# Designing a minibinder for the helical surface of FliS

The surface covered by this 80-residue minibinder wrapped around several helices of FliS, a flagellar export chaperone from Brevibacillus, mixing greasy patches with charged side chains. Every structure and binding outcome here came from computation, and nothing was measured.

Target sequence: MNQYAVSNPYMKNSIETASPSKLLLMLFDGAIKYTKLAIQATEKNNVQDAHRYNVRVQDIFDELMATLDFSYPISKELYSLYEYMNYRMAEGNMKKDVAPLNEVLAFLLEYKAVWAETALKEKAHG

Starting binder: SFLASGLSPRERYRRVLDQFGRENAPDVFGDSEEARAARSKLLGDLKRDMSPAERADIDDLLDPDLSDEERRRRRRARRQ

Each variant was built on, and compared with, the parent sequence, meaning the best design up to that point.

## The first helix and nearby contacts

With phenylalanine 20 to tyrosine, aspartate 31 to asparagine and alanine 56 to glutamate, the binder was predicted to grip FliS worse. Its Phe20 had nestled among the target's Leu78, Tyr111, Val114 and Trp115, whereas tyrosine kept only Leu78 and Trp115. Binder residue 31 lost the target's Pro20, and residue 56 made no steady contact either way. A hydroxyl may suit that greasy patch poorly, though it was not tested alone.

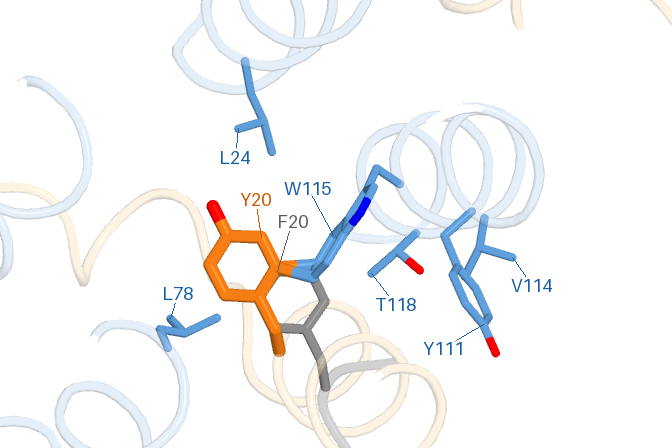
Phenylalanine 20 to tyrosine, with the old side chain gray, the new one orange and target residues, including Leu78, Tyr111 and Trp115, blue. Throughout, dashed lines are the polar contacts of just the one model drawn; a bond that most other predictions lack is treated as absent in the text.

The computed outcome for arginine 36 to isoleucine, leucine 42 to alanine and aspartate 63 to histidine was a large loss. No reliable pose emerged. Of the original residues, only Leu42 had been well engaged, against the target's Leu27 and Glu63, so shortening it was one plausible cause.

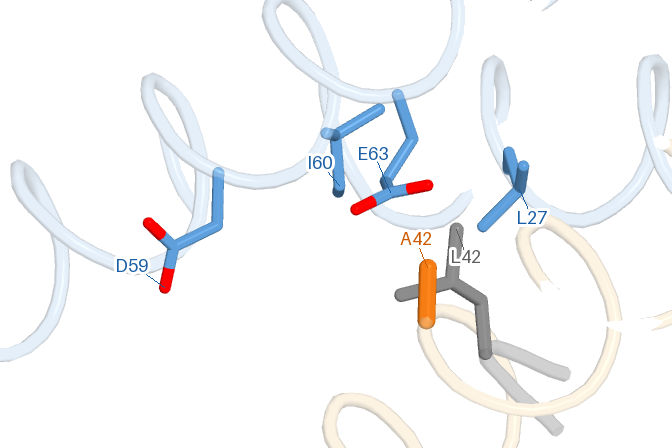
Leucine 42 to alanine, with target Leu27 and Glu63.

With glutamine 19 to phenylalanine in the first helix, predicted affinity fell. The ring still met the target's Ile74, but the binder shifted, losing packing against target Leu81 and the salt bridge from its Arg14 to target Glu110. Fresh contacts from binder Arg12 and Tyr13 apparently did not compensate.

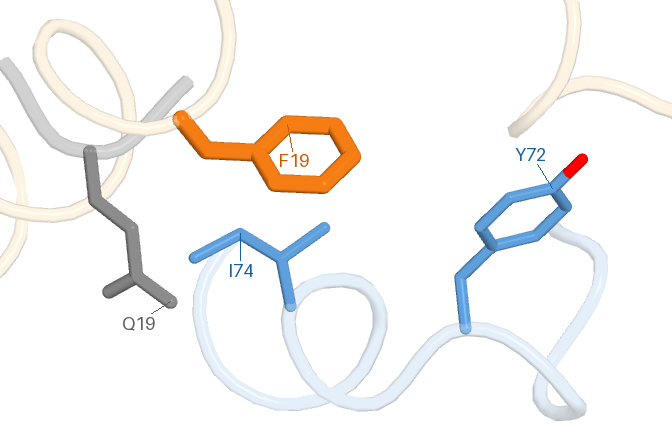
Glutamine 19 to phenylalanine, with target Tyr72 and Ile74.

Changing phenylalanine 2 to methionine loosened the modelled grip. In the binder's opening loop, the ring had lain against the target's Ser80, Leu81 and Tyr84. Methionine only grazed Ser80, and binder Leu3 let go of Tyr84, suggesting that a flat ring helped seat this end of the chain.

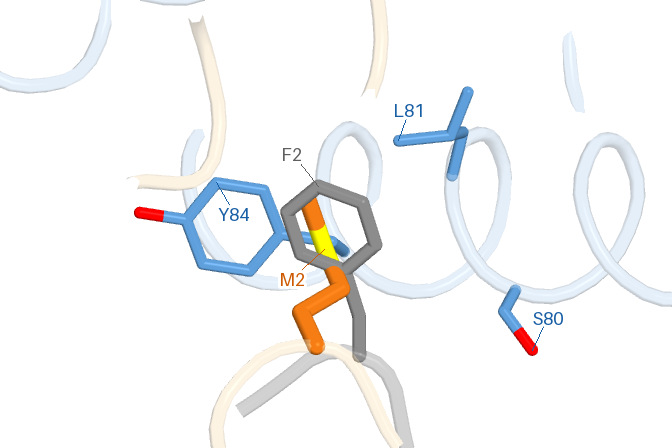
Phenylalanine 2 to methionine, with target Ser80, Leu81 and Tyr84.

For glycine 21 to isoleucine, the predicted result was a heavy loss, with no trustworthy placement on FliS. The glycine had just brushed the target's Val114, Thr118 and Lys121. A side chain that branches so near the backbone may have fitted this part of the first helix badly.

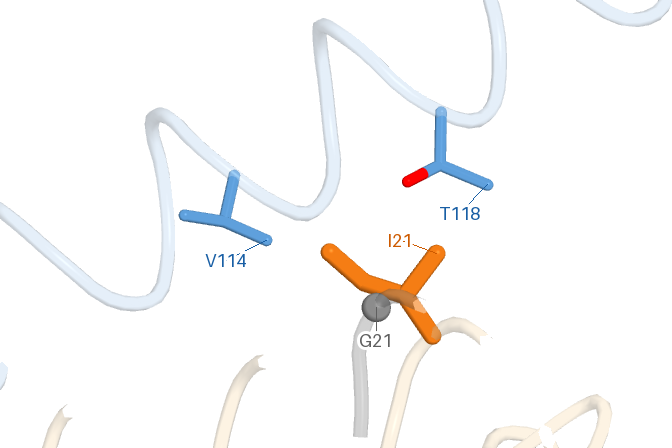
Glycine 21 to isoleucine, with target Val114 and Thr118.

## The second and third helices

With proline 52 to valine, isoleucine 58 to aspartate and arginine 71 to tyrosine, computed affinity stayed about where it was. Binder residue 58 gave up packing on the target's Leu25, Met26 and Asp29, while in a shifted pose the new Tyr71 reached target Lys36 and Leu105. Residue 52 stayed clear of FliS. Gains and losses may have cancelled, and the parent sequence was kept.

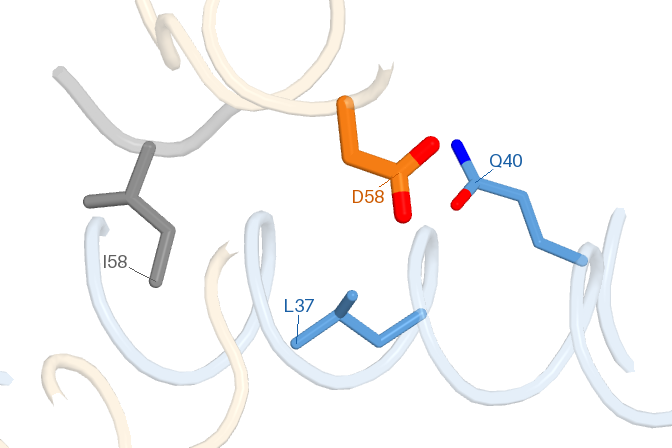
Isoleucine 58 to aspartate, with the old binder laid onto the new pose beside target Leu37 and Gln40.

A variant combining phenylalanine 29 to leucine, leucine 42 to valine and isoleucine 58 to leucine was expected to hold FliS less well. The binder's Phe29, in the loop after the first helix, had filled a pocket of target Leu24, Leu64, Leu68, Tyr82 and Trp115, and leucine retained only Leu24. Binder Val42 lost target Leu27, and Leu58 kept just target Met26. Thinner hydrophobic packing across these sites probably explained the decline.

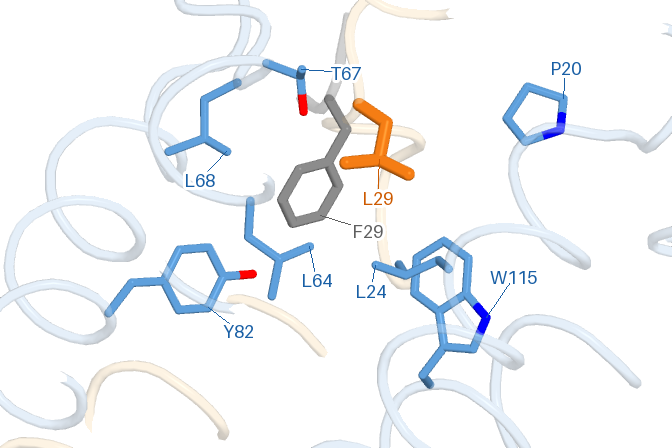
Phenylalanine 29 to leucine, with target Leu24, Leu64, Leu68, Tyr82 and Trp115.

The modelled outcome for lysine 47 to alanine, aspartate 49 to alanine and alanine 53 to tryptophan was a steep loss. The complex could not be placed with confidence. Binder Lys47 had rested on target Ile15, and Asp49 had hydrogen-bonded to target Tyr34, contacts that alanine would be ill equipped to keep. Residue 53 had been off the interface, but its new bulk could not be ruled out.

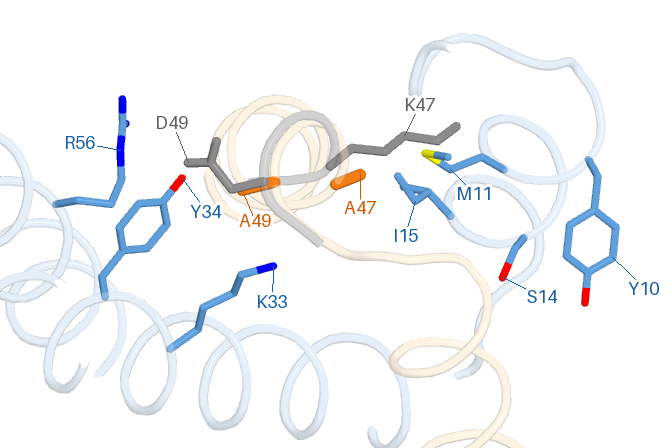
Aspartate 49 to alanine and lysine 47 to alanine, with target Ile15, Lys33 and Tyr34.

With leucine 42 to tyrosine, proline 52 to alanine and proline 64 to asparagine, predicted affinity dropped sharply, and the pose was again unresolved. Tyrosine may have fitted poorly against the target's Leu27 and Glu63. Replacing the prolines could also have loosened the binder's backbone, and Pro64 had touched target Lys123.

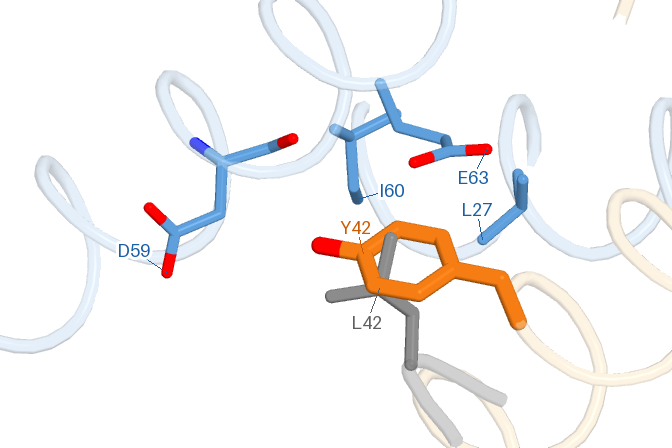
Leucine 42 to tyrosine, laid onto the earlier design's pose beside target Leu27 and Glu63.

Changing serine 40 to glutamine weakened the computed grip. This second-helix serine had skimmed the target's Ile15 and Leu23. Glutamine found no lasting partner, and binder Leu43 lost Ile15, so the longer side chain may have disturbed nearby packing.

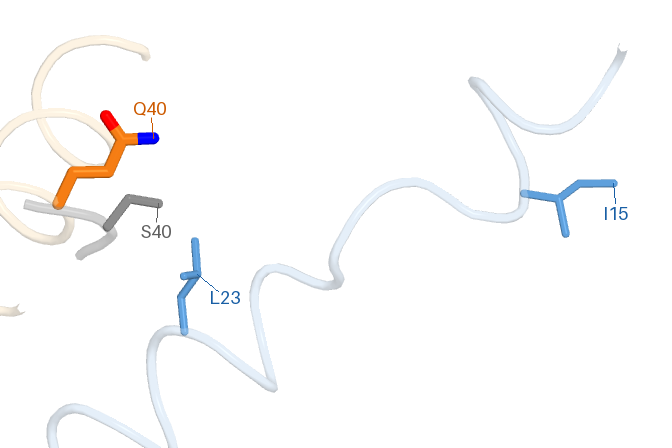
Serine 40 to glutamine, with target Ile15 and Leu23.

## The connecting loop and its flanks

The predicted outcome for phenylalanine 29 to tyrosine was a gain. The ring kept its pocket contacts, and the added hydroxyl hydrogen-bonded to the target's Tyr82. As the pose shifted, the first helix shed some packing, but binder Arg39 and Asp45 formed salt bridges with target Glu63 and Arg56, respectively. The pocket seemed to reward a ring with a polar tip, and this variant became the parent sequence.

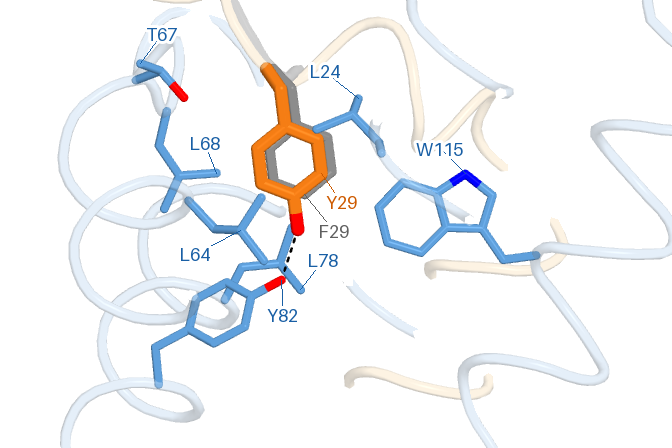
Phenylalanine 29 to tyrosine, with target Leu24, Leu64, Leu68, Tyr82 and Trp115.

With alanine 25 to glycine, modelled affinity plunged and no dependable pose remained. The alanine had made no steady contact with FliS, so contacts did not explain this. Glycine may have made the loop carrying Tyr29 too flexible.

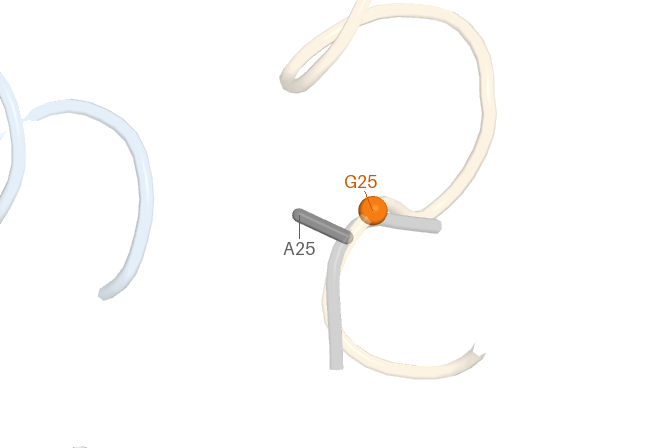
Alanine 25 to glycine, with no target residue close enough to draw.

With tyrosine 29 to glutamate, the binder was predicted to grip far worse, and its position on FliS became uncertain. The mutation removed the ring and offered a negative charge to a largely hydrophobic pocket, probably a poor trade.

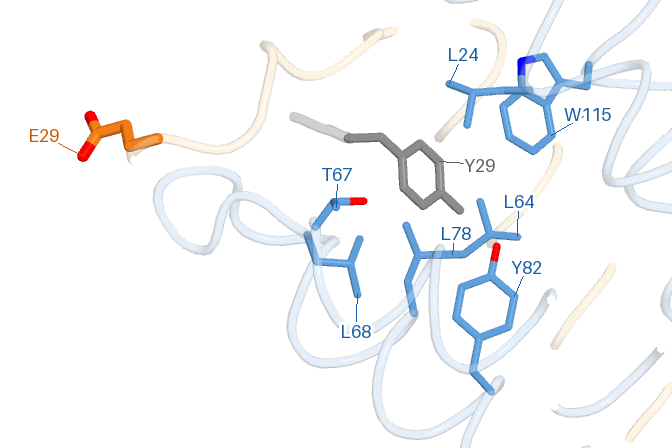
Tyrosine 29 to glutamate, laid onto the earlier design's pose beside target Leu64, Tyr82 and Trp115.

For tyrosine 13 to phenylalanine, glycine 21 to arginine and aspartate 45 to glutamine, the computed result was a gain. Binder Phe13 kept the target's Leu81 and Phe107 and added Glu110 and Tyr111. Arg21 lay against target Val114 and formed a salt bridge with Glu117, so this position could accept a long, flexible side chain despite the isoleucine result. Gln45 still touched target Arg56 but lost the salt bridge. No mutation could be credited alone, and all three entered the parent sequence.

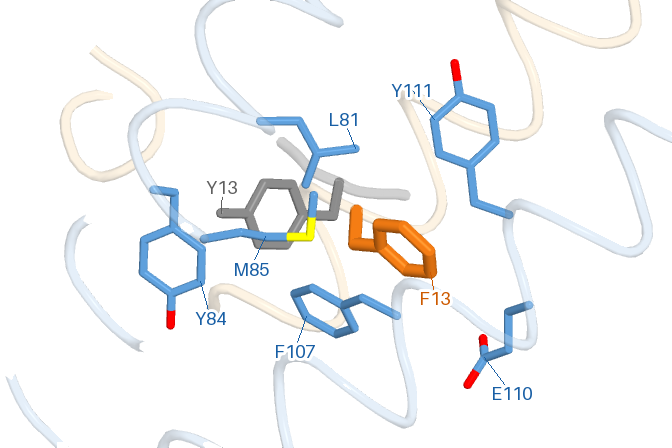
Tyrosine 13 to phenylalanine, with target Leu81, Phe107, Glu110 and Tyr111.

With phenylalanine 20 to methionine, tyrosine 29 to glutamate and methionine 50 to tryptophan, expected affinity fell. Binder Met20 preserved the ring's contacts, and Trp50 added packing on the target's Gly30 and Tyr34. Glu29 found a pose this time, hydrogen-bonding to target Thr67 and Tyr82, but no longer packed against Tyr82 or Trp115. Polar bonds apparently could not replace the ring, although the other mutations may have contributed.

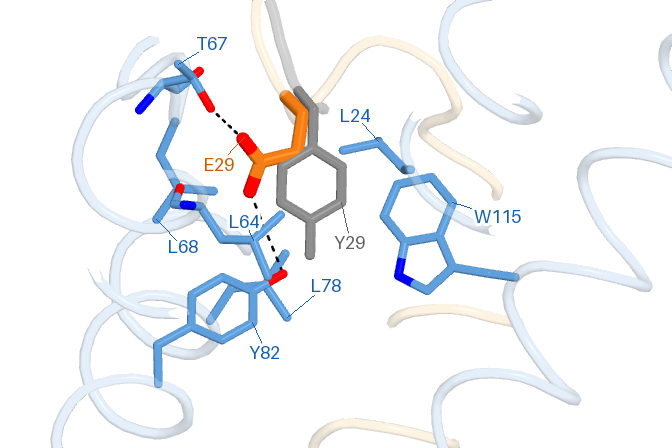
Tyrosine 29 to glutamate, with target Thr67, Tyr82 and Trp115.

With asparagine 24 to glutamine, tyrosine 29 to phenylalanine and leucine 61 to isoleucine, the predicted grip was weaker. Binder Phe29 touched only the target's Leu24 and Leu64, without the tyrosine's hydrogen bonds to Tyr82 and Tyr111. Binder residue 61 lost its backbone hydrogen bond to target Lys22, while residue 24 remained marginal. This fitted the earlier preference for tyrosine without isolating it.

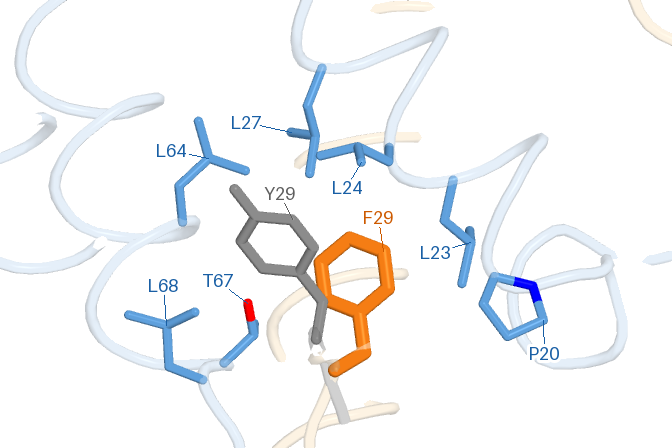
Tyrosine 29 to phenylalanine, with target Leu24, Leu64 and Leu68.

## The whole interface

The best design carried tyrosine 13 to phenylalanine, glycine 21 to arginine, phenylalanine 29 to tyrosine and aspartate 45 to glutamine. It was predicted to bind far better than the starting sequence, with a confidently modelled interface.

Final binder: SFLASGLSPRERFRRVLDQFRRENAPDVYGDSEEARAARSKLLGQLKRDMSPAERADIDDLLDPDLSDEERRRRRRARRQ

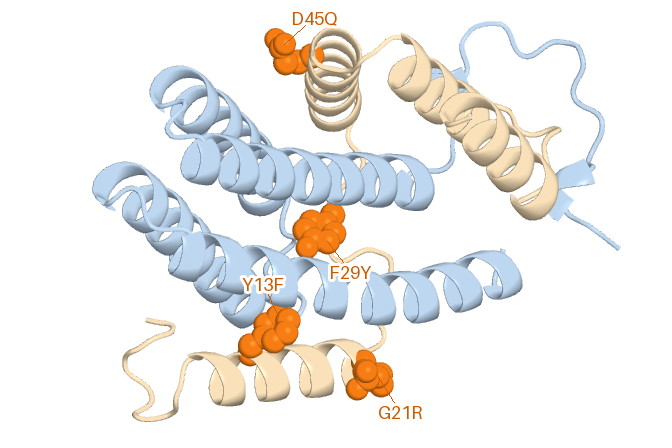
The final complex, with the target pale blue, the binder pale orange and side chains that differ from the start as orange spheres.

The predictions most clearly favored tyrosine at binder position 29, its ring filling the pocket beside target Trp115 and its hydroxyl reaching Tyr82. They also favored phenylalanine at position 2, against target Tyr84. Support was less direct, coming from combined mutations, for phenylalanine at 13 and 20 on the hydrophobic surface around target Tyr111, arginine at 21 facing Glu117, leucine at 42 against Leu27, and aspartate at 49 bonding to Tyr34.

The predictions argued against methionine at binder position 2, phenylalanine at 19, isoleucine at 21, glycine at 25, glutamate at 29 and glutamine at 40. Overall, they favored well-fitted rings on the greasy patches of FliS, polar groups where a partner was within reach, and caution even with small residues that scarcely touched the target.